# Tuning a Helical Minibinder for a Holdemania Protein

The target, UPF0246 protein GKE08_15820 from Holdemania: MKILLSPAKTFRKEALSSVPSIQTPRFPEMTEQLHEELKKLTAAQWQKKFKLSEKAARENAARMNSAQPLTAALAAFHGEAFRSFHAETLKAEDWRYCEEHLRILSAYYGLLRPLDAIVPYRLDPMDKAGELLPLKLWKPILTQALAEEEVLILASQEYARMVEAADAVFVQFMKNGRKAPSMEAKKLRGTMARQIVDLKLEQREAVRQLQVGNYRYNPEQSQAKLWVFEEGEQE

The starting binder, 71 residues in three helices: SEEFFDELEKKFDELFDIVEEGDPDDREEVLKLLDDIMKEIFELLSKSDDPEDFEIFEEYMKEYLKFLESQ

Computed backbone of the complex, before any changes:
Amino acid sequence: MKILLSPAKTFRKEALSSVPSIQTPRFPEMTEQLHEELKKLTAAQWQKKFKLSEKAARENAARMNSAQPLTAALAAFHGEAFRSFHAETLKAEDWRYCEEHLRILSAYYGLLRPLDAIVPYRLDPMDKAGELLPLKLWKPILTQALAEEEVLILASQEYARMVEAADAVFVQFMKNGRKAPSMEAKKLRGTMARQIVDLKLEQREAVRQLQVGNYRYNPEQSQAKLWVFEEGEQE
Amino acid sequence: SEEFFDELEKKFDELFDIVEEGDPDDREEVLKLLDDIMKEIFELLSKSDDPEDFEIFEEYMKEYLKFLESQ
């Protein structure tokens, strides 16, 4: 089973201890094409394109034009899902499970393994880099890379669109008859991913038995490729 | 409505991003960016007659305020 996570827009500032040896990402030629286009953006263009402050825009422009420290992907991302995953508490056996089973979607790197070495970046699937649209660039590549895999999607719909895996299930969190709000959904995805790692689950079907906070699998709302977890009452 | 939910989700995601990426040195500009997006959210609400759309807004607003407290 491969478990797909969304990336984050923020990156950890302090290095984690006890992270295993890092490795090169799988699609360096494609990342280089995107990099060359992002290098062309001025700070003013960064600011307008990504709705950034002047300082944040200058930092992003500078990042693309200078060497940056490399960090393992699972230890680098610091958004809400990754904070709820708590990579800082992983042990060696956990890292081995993660490396085999976790994959992080990225508009810049494509599909990251936990120990793939990355630098901070800012790019989403619908953000053109020159003439390159990451969603269109990555979809055939990632679809092929996951063609023979059993996939569990713990990613946002935006990132899930980067792949059309033949055997994929999308996990949807529901609250009050609607999709859970974005930040709550991120926390739930990170928490579920961590539970899967802690339990060392080998069968995708076992995920339906998990309780994530007060959310449980609801078979009545679910379909073959869409597993709905619904918030229960908390008293 | 589903269309309102998708638009609102997009706007709140922009707010979360700006708060999460915000630098204290940029406080005035960051607050202006947040204010601009919040004005767009209220514009979306002003066009809706559906009580459910307001409930969706309240749910996202509670989440946003909770997120601000955790920062």
């Amino acid at each position: 089973m491969k478990i797909l996570l969304s990336p984050a827009k923020t990156f950890r500032k302090e290095a984690l201890s006890s992270v295993p040896s890092i490795q090169t990402p799988r699609f360096p030629e494609m990342t280089e094409q995107l990099h060359e286009e992002l290098k062309k953006l001025t700070a003013a263009q960064w600011q307008k394109k990504f709705k950034l402050s002047e300082k944040a825009a200058r930092e992003n422009a500078a990042r693309m034009n200078s060497a940056q420290p490399l960090t393992a992907a699972l230890a680098a991302f610091h958004g809400e899902a990754f904070r709820s995953f708590h990579a800082e508490t992983l042990k060696a056996e956990d890292w081995r499970y993660c490396e085999e089973h976790l994959r992080i979607l990225s508009a810049y790197y494509g599909l990251l393994r936990p120990l793939d070495a990355i630098v901070p970046y800012r790019l989403d699937p619908m953000d053109k880099a020159g003439e390159l649209l990451p969603l269109k660039l990555w979809k055939p590549i990632l679809t092929q890379a996951l063609a023979e895999e059993e996939v569990l999607i713990l990613a946002s719909q935006e990132y899930a669109r980067m792949v059309e895996a033949a055997d994929a299930v999308f996990v949807q969190f529901m609250k009050n008859g609607r999709k859970a709000p974005s930040m709550e959904a991120k926390k739930l995805r990170g928490t579920m991913a961590r539970q899967i790692v802690d339990l060392k689950l080998e069968q995708r079907e076992a995920v339906r038995q998990l309780q994530v906070g007060n959310y449980r699998y609801n078979p009545e709302q679910s379909q073959a490729k869409l597993w709905v977890f619904e918030e229960g009452e908390q008293e | 409505s589903e269309e309102f939910f998708d638009e609102l989700e997009k706007k709140f995601d922009e707010l979360f991003d700006i708060v999460e990426e915000g630098d204290p040195d940029d406080r005035e500009e960051v607050l202006k960016l947040l204010d601009d997006i919040m004005k767009e959210i209220f514009e979306l609400l002003s066009k809706s007659d559906d009580p459910e759309d307001f409930e969706i807004f309240e749910e996202y607003m509670k989440e946003y305020l909770k997120f601000l407290e955790s920062q």

The site was rich in basic side chains. One stretch of the target ran from Lys175 to Lys187 and included Arg178, Lys179, Pro181 and Met183. Another ran from Gln47 to Glu59 and included Lys51, Ser53 and Lys55. The target's Lys9, Thr10, Arg83 and Arg122 faced the end of the binder's first helix.

All structures and binding effects here were computed, and none has been tested experimentally. Each mutant was made from, and compared with, the best design so far, called the baseline. Swapped residues always belong to the binder.

## 1. Phe5→Gln

Phe5, in the first helix, lay against the target's Arg178 and Lys179. The swap was expected to improve binding, and it became the baseline. Gln5 stayed beside Lys179 and added a hydrogen bond to its backbone. An amide probably suited this polar loop better than a ring unable to make that bond.

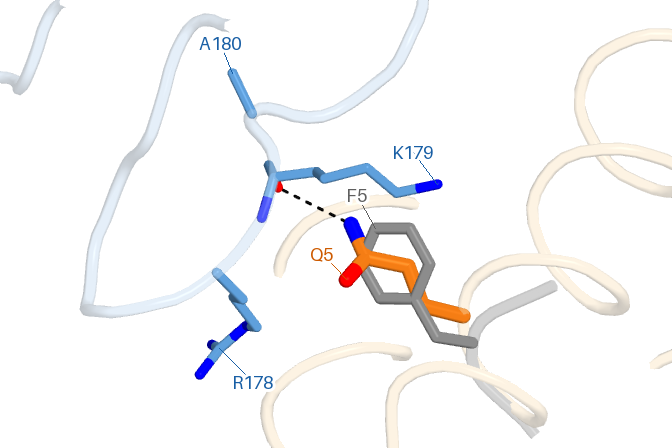
Phe5→Gln beside the target's Arg178, Lys179 and Ala180, with the old side chain gray, the new one orange and target residues blue. Dashes in these pictures mark polar contacts in a single prediction; the text goes by what most predictions agree on, which may be fewer bonds.

## 2. Phe16→Tyr/Glu21→Asn

Further along that helix, Phe16 touched the target's Met183, and Glu21 formed a salt bridge with its Arg122. This mutant performed better than the baseline in the predictions, and both swaps were kept. Tyr16 preserved the Met183 contact, while Asn21 and the binder's Glu20 both gained hydrogen bonds to the target's Thr10. These may have outweighed the lost salt bridge, though neither swap can be credited alone.

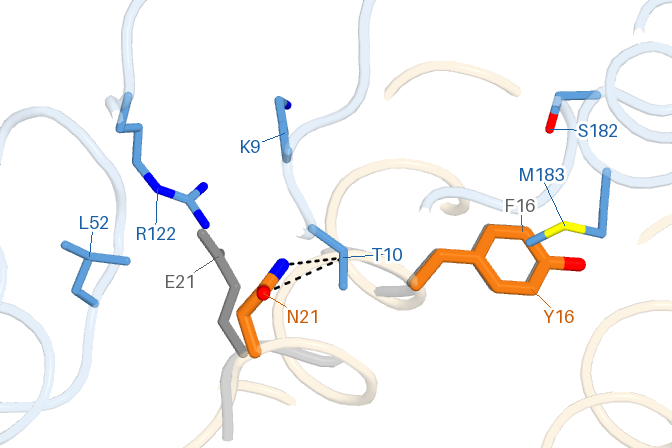
Phe16→Tyr/Glu21→Asn with the target's Thr10, Arg122 and Met183.

## 3. Tyr60→Glu/Glu63→Ala

Both third-helix residues rested on the target's Pro181. Glu63 also contacted the target's Met183 and Glu184, hydrogen-bonding to their backbones despite Glu184's like charge. Predicted affinity came out about level, so the baseline stood. Both new residues still touched Pro181, and Glu60 bonded to the backbone of the target's Ser182. Gains and losses may have canceled.

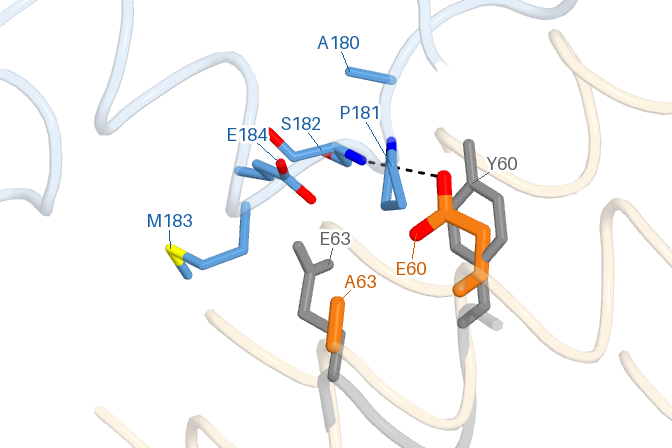
Tyr60→Glu/Glu63→Ala along the target's Pro181 to Glu184.

## 4. Asn21→Gly

Asn21 was hydrogen-bonded to the target's Thr10. The change hurt predicted binding and was dropped. Glycine only grazed the target's Ala56, and the binder's Glu20 lost its Thr10 bond too. This suggested that the asparagine supported a small polar network, although glycine's flexibility may also have loosened the helix end.

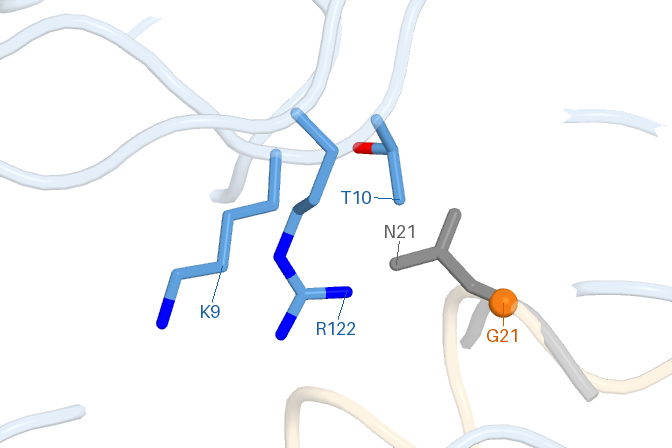
Asn21→Gly near the target's Lys9, Thr10 and Arg122.

## 5. Ser46→Gly

Ser46, in the second helix, had no lasting contact with the target. The swap was expected to leave binding about as it was, and was not kept. Glycine made no steady contact either, as suited a position outside the interface.

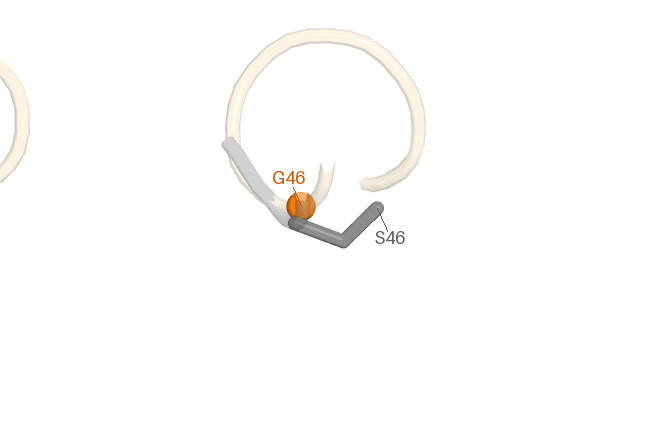
Ser46→Gly, with no target residue close enough to be drawn.

## 6. Glu63→Ala

Glu63 lay along the target's Pro181, Met183 and Glu184. In the models, this mutant performed on par with the baseline, which stayed. Alanine merely brushed Pro181. The glutamate's backbone hydrogen bonds were perhaps worth little once repulsion from Glu184 was paid for, a reminder that a well-connected residue can be dispensable.

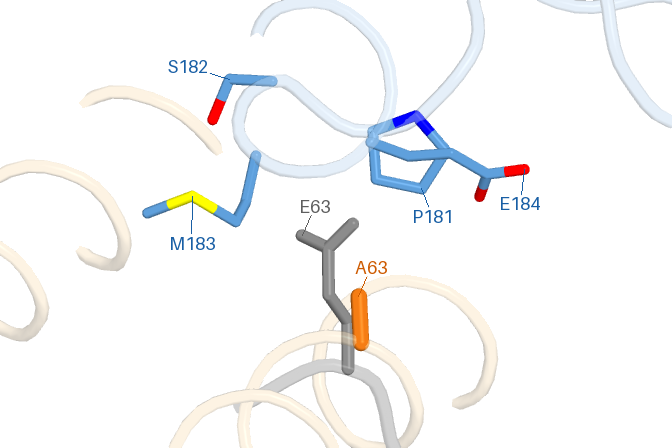
Glu63→Ala opposite the target's Pro181, Met183 and Glu184.

## 7. Asp25→Glu/Glu29→Lys

Asp25, in a binder loop, paired with the target's Lys55. Glu29, in the second helix, touched the target's Ser53 and hydrogen-bonded to its Gln47 and the backbone of its Glu54. Predicted affinity fell, and the pair was discarded. Glu25 kept the salt bridge, but Lys29 made no steady contact, and the binder's Asp26 lost its hydrogen bonds to Ser53 and Lys55. Lysine cannot accept hydrogen bonds as glutamate does, which may have mattered more than removing a like charge near Glu54.

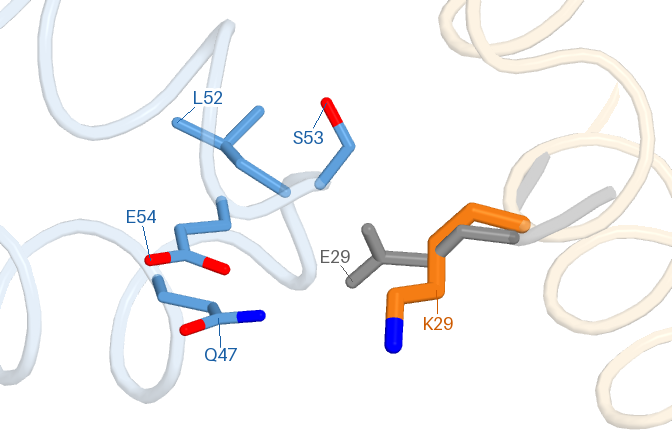
Glu29→Lys near the target's Gln47, Ser53 and Glu54.

## 8. Gln5→Asn/Glu63→Pro

Gln5 bonded to the backbone of the target's Lys179, and Glu63 ran along its Pro181 to Glu184. The change was unfavorable for predicted binding and was set aside. The shorter Asn5 touched Lys179 without the bond. Pro63 lost contact, and the binder's Phe67 left the target's Met183. Since alanine had been tolerated at 63, any harm from proline probably came from distorting the helix.

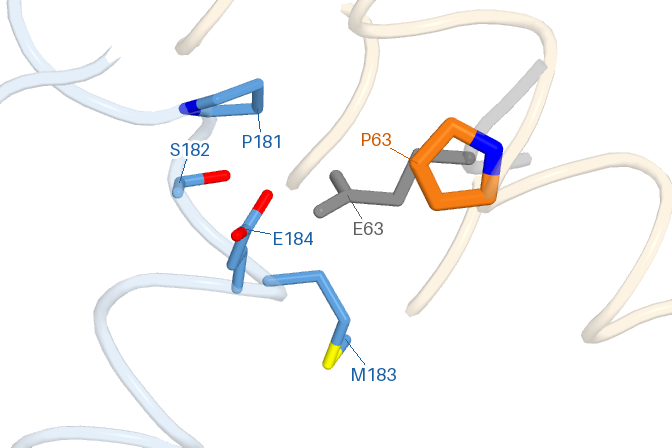
Glu63→Pro with the target's Pro181, Met183 and Glu184.

## 9. Tyr16→Phe/Glu59→Asn

Tyr16 leaned on the target's Met183. The binder's Glu59, in the third helix, paired with the target's Arg178 and hydrogen-bonded to its Asn176. These swaps were expected to weaken binding and were not kept. Phe16 held the Met183 contact, but the shorter, uncharged Asn59 only skimmed the target's Arg178 and Pro181. Losing those polar links was the likelier cause, though the missing tyrosine hydroxyl could have contributed.

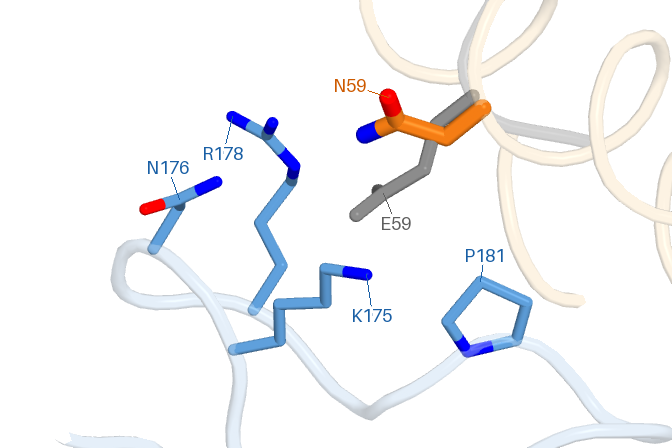
Glu59→Asn beside the target's Asn176, Arg178 and Pro181.

## 10. Glu9→Ala/Tyr60→Glu

Glu9, in the first helix, touched the target's Ser182, and Tyr60 sat on its Pro181. The mutant outperformed the baseline in the predictions and replaced it. Ala9 hardly reached Ser182, while Glu60 kept the Pro181 contact and bonded to the Ser182 backbone. The binder's Glu2 and Glu40 gained salt bridges to the target's Lys179 and Lys51, respectively, and its Glu63 lost its backbone bonds. Glu60 had brought no net gain in mutant 3, so removing Glu9 may have helped by avoiding crowded acids around Ser182.

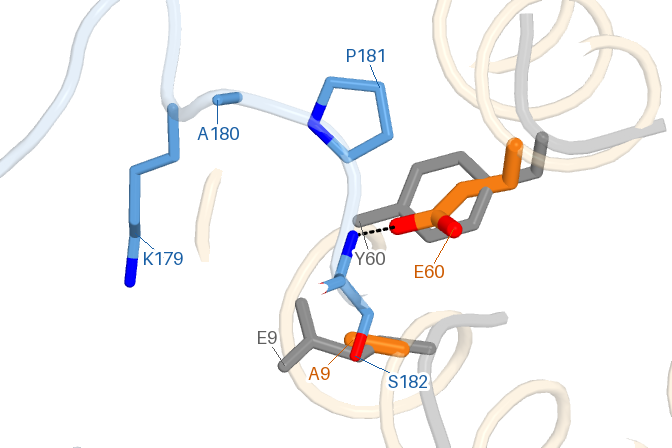
Glu9→Ala/Tyr60→Glu around the target's Lys179, Pro181 and Ser182.

## 11. Ile56→Tyr

Ile56, in the third helix, lay against the target's Arg178. Predicted affinity was roughly flat, and isoleucine stayed. Tyrosine reached the target's Pro181 as well, but the binder's Gln5 lost its hold on the target's Lys179. The larger ring seemed to trade one contact for another.

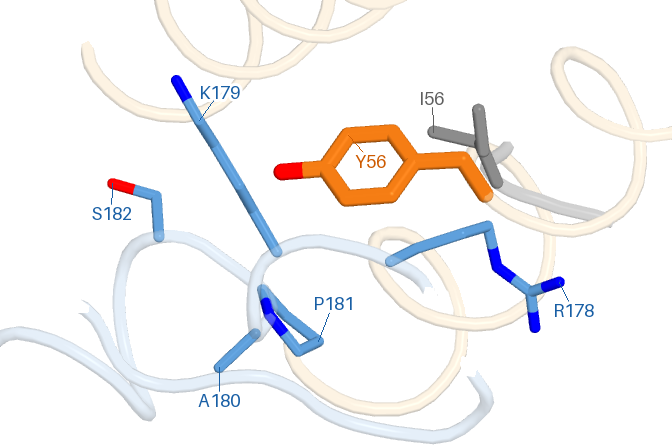
Ile56→Tyr near the target's Arg178, Lys179 and Pro181.

## 12. Glu63→Met/Phe67→Leu

Glu63 now touched the target's Pro181 and Glu184 and paired with its Lys187. Phe67, near the binder's end, rested on the target's Met183. The change badly hurt predicted binding and was rejected. Met63 contacted Pro181, Met183 and Glu184 but gave up the salt bridge, and Leu67 made no steady contact. Given the earlier tolerance for Ala63, the missing ring was a plausible cause, although Glu63 may have mattered more in this baseline.

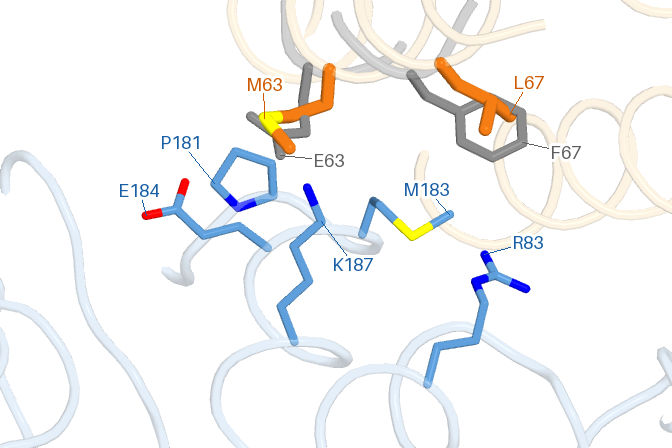
Glu63→Met/Phe67→Leu with the target's Pro181, Met183, Glu184 and Lys187.

## 13. Gln5→Met/Glu40→Phe

Gln5 held the backbone of the target's Lys179, and Glu40, in the second helix, paired with its Lys51. The swaps were expected to reduce binding, so the baseline remained. Met5 lay against the target's Arg178 and Lys179 much as the original phenylalanine had, while Phe40 found no steady partner. Nonpolar contact apparently did not repay the lost hydrogen bond and salt bridge.

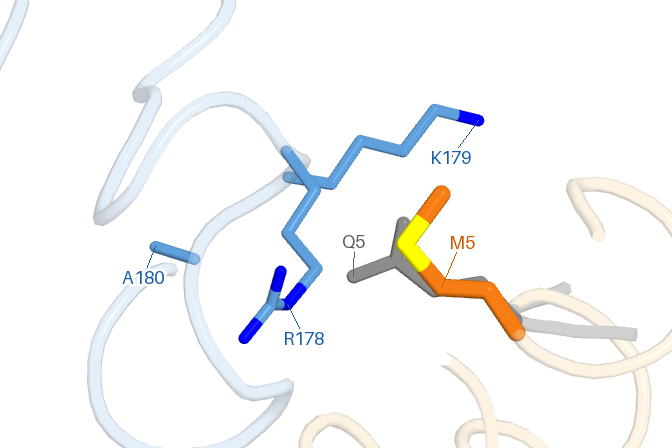
Gln5→Met beside the target's Arg178, Lys179 and Ala180.

## 14. Glu2→Trp/Asp17→Trp

In the first helix, Glu2 paired with the target's Lys179, while Asp17 touched its Lys9 and paired with its Arg122. The modeled mutant performed far worse than the baseline and was dropped. Trp2 still touched Lys179, and Trp17 contacted the target's Lys9 and Leu52, bonding to the Lys9 backbone. Neither could form a salt bridge, however, and the binder's Asp13 and Asp25 also lost polar links. Lost charge and added bulk probably both counted.

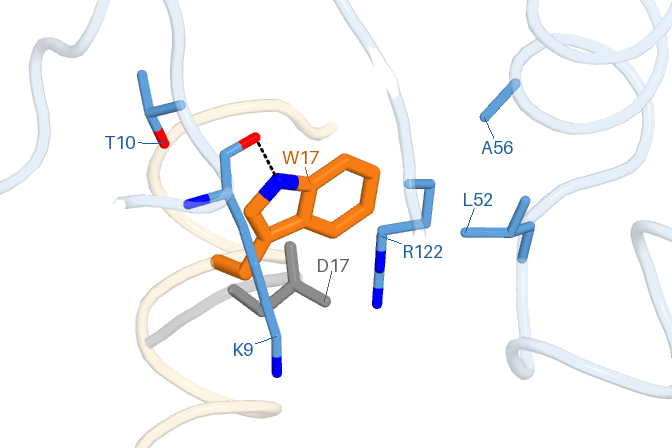
Asp17→Trp among the target's Lys9, Leu52 and Arg122.

## 15. Asp25→Trp/Glu29→Leu

Asp25 paired with the target's Lys55, and Glu29 engaged its Gln47, Ser53 and Glu54. Predicted affinity dropped sharply, and neither swap was kept. Trp25 had no lasting contact, and Leu29 retained only Ser53. The binder's Asp23 also lost its Lys55 salt bridge, and its Asp26 the Ser53 hydrogen bond. As in mutant 7, these polar contacts seemed to depend on one another.

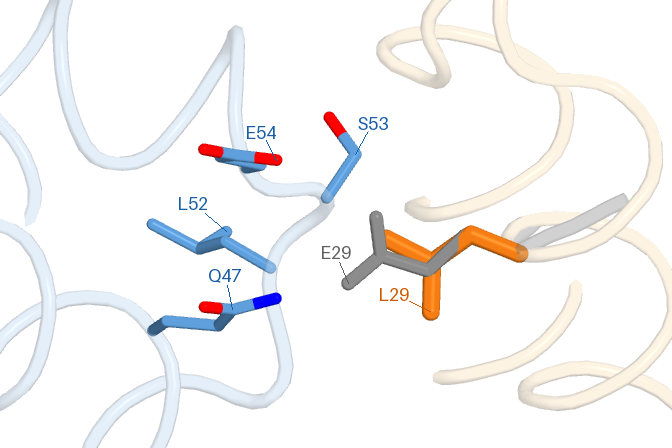
Glu29→Leu facing the target's Gln47, Ser53 and Glu54.

## 16. Glu52→Asp/Glu60→Asp

In the third helix, Glu52 paired with the target's Arg178, and Glu60 engaged its Pro181 and Ser182 backbone. The change hurt predicted binding, so both glutamates stayed. Asp52 lost contact, and Asp60 scarcely met its partners. With charge unchanged, shorter reach was the likely problem.

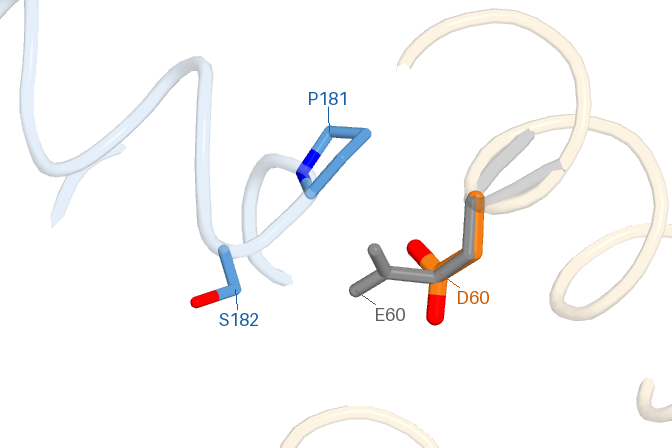
Glu60→Asp opposite the target's Pro181 and Ser182.

## 17. Glu55→Met

Glu55, also in the third helix, formed a salt bridge with the target's Arg178. The swap was expected to make little difference to binding and was not adopted. Methionine only brushed Arg178, but the binder's Glu52 and Glu59 still paired with it, perhaps making Glu55 redundant.

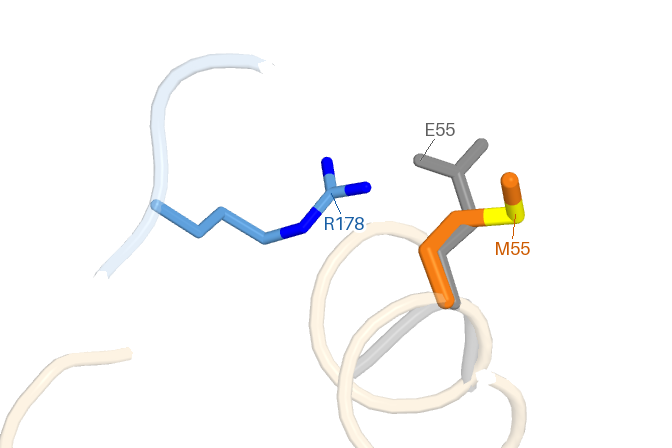
Glu55→Met beside the target's Arg178.

## The final design

The best design was mutant 10, carrying Phe5→Gln/Glu9→Ala/Phe16→Tyr/Glu21→Asn/Tyr60→Glu. It was predicted to bind far better than the starting binder, with a confidently modeled interface.

Its sequence: SEEFQDELAKKFDELYDIVENGDPDDREEVLKLLDDIMKEIFELLSKSDDPEDFEIFEEEMKEYLKFLESQ

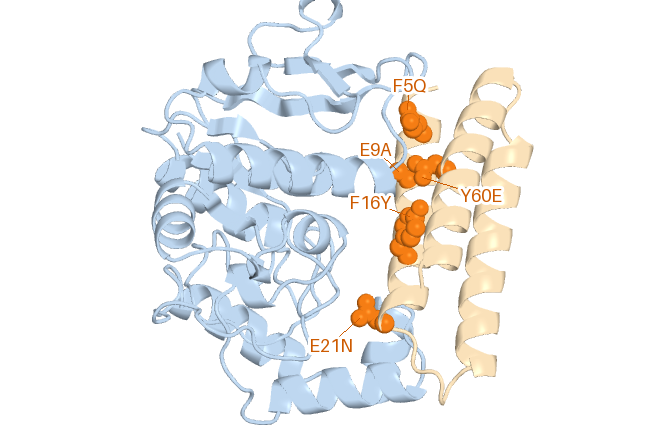
The final complex, with the target pale blue, the binder pale orange and side chains that differ from the start as orange spheres.

## What this target wants

The predictions favored an acidic binder face with well-placed hydrogen bonds. Single swaps supported binder Gln5 at the target's Lys179 backbone and binder Asn21 at its Thr10.

Paired swaps gave less certain support to the rest. They favored binder acids at 2, 17 and 40, facing the target's Lys179, Arg122 and Lys51, respectively, and an acidic cluster from binder Asp23 to Glu29 against the target's Ser53 to Lys55. Glutamate's length suited binder positions 52 and 59, by the target's Arg178, and position 60, by its Ser182, with a small alanine at binder position 9. The main nonpolar feature was the target's Met183, met by the binder's aromatic Tyr16 and Phe67.

Binder positions 46, 55, 56 and 63 each tolerated a swap without predicted gain. The models argued against trading several polar contacts for hydrophobic bulk, shortening side chains that had to reach a partner, or putting lysine at 29 or proline in the third helix.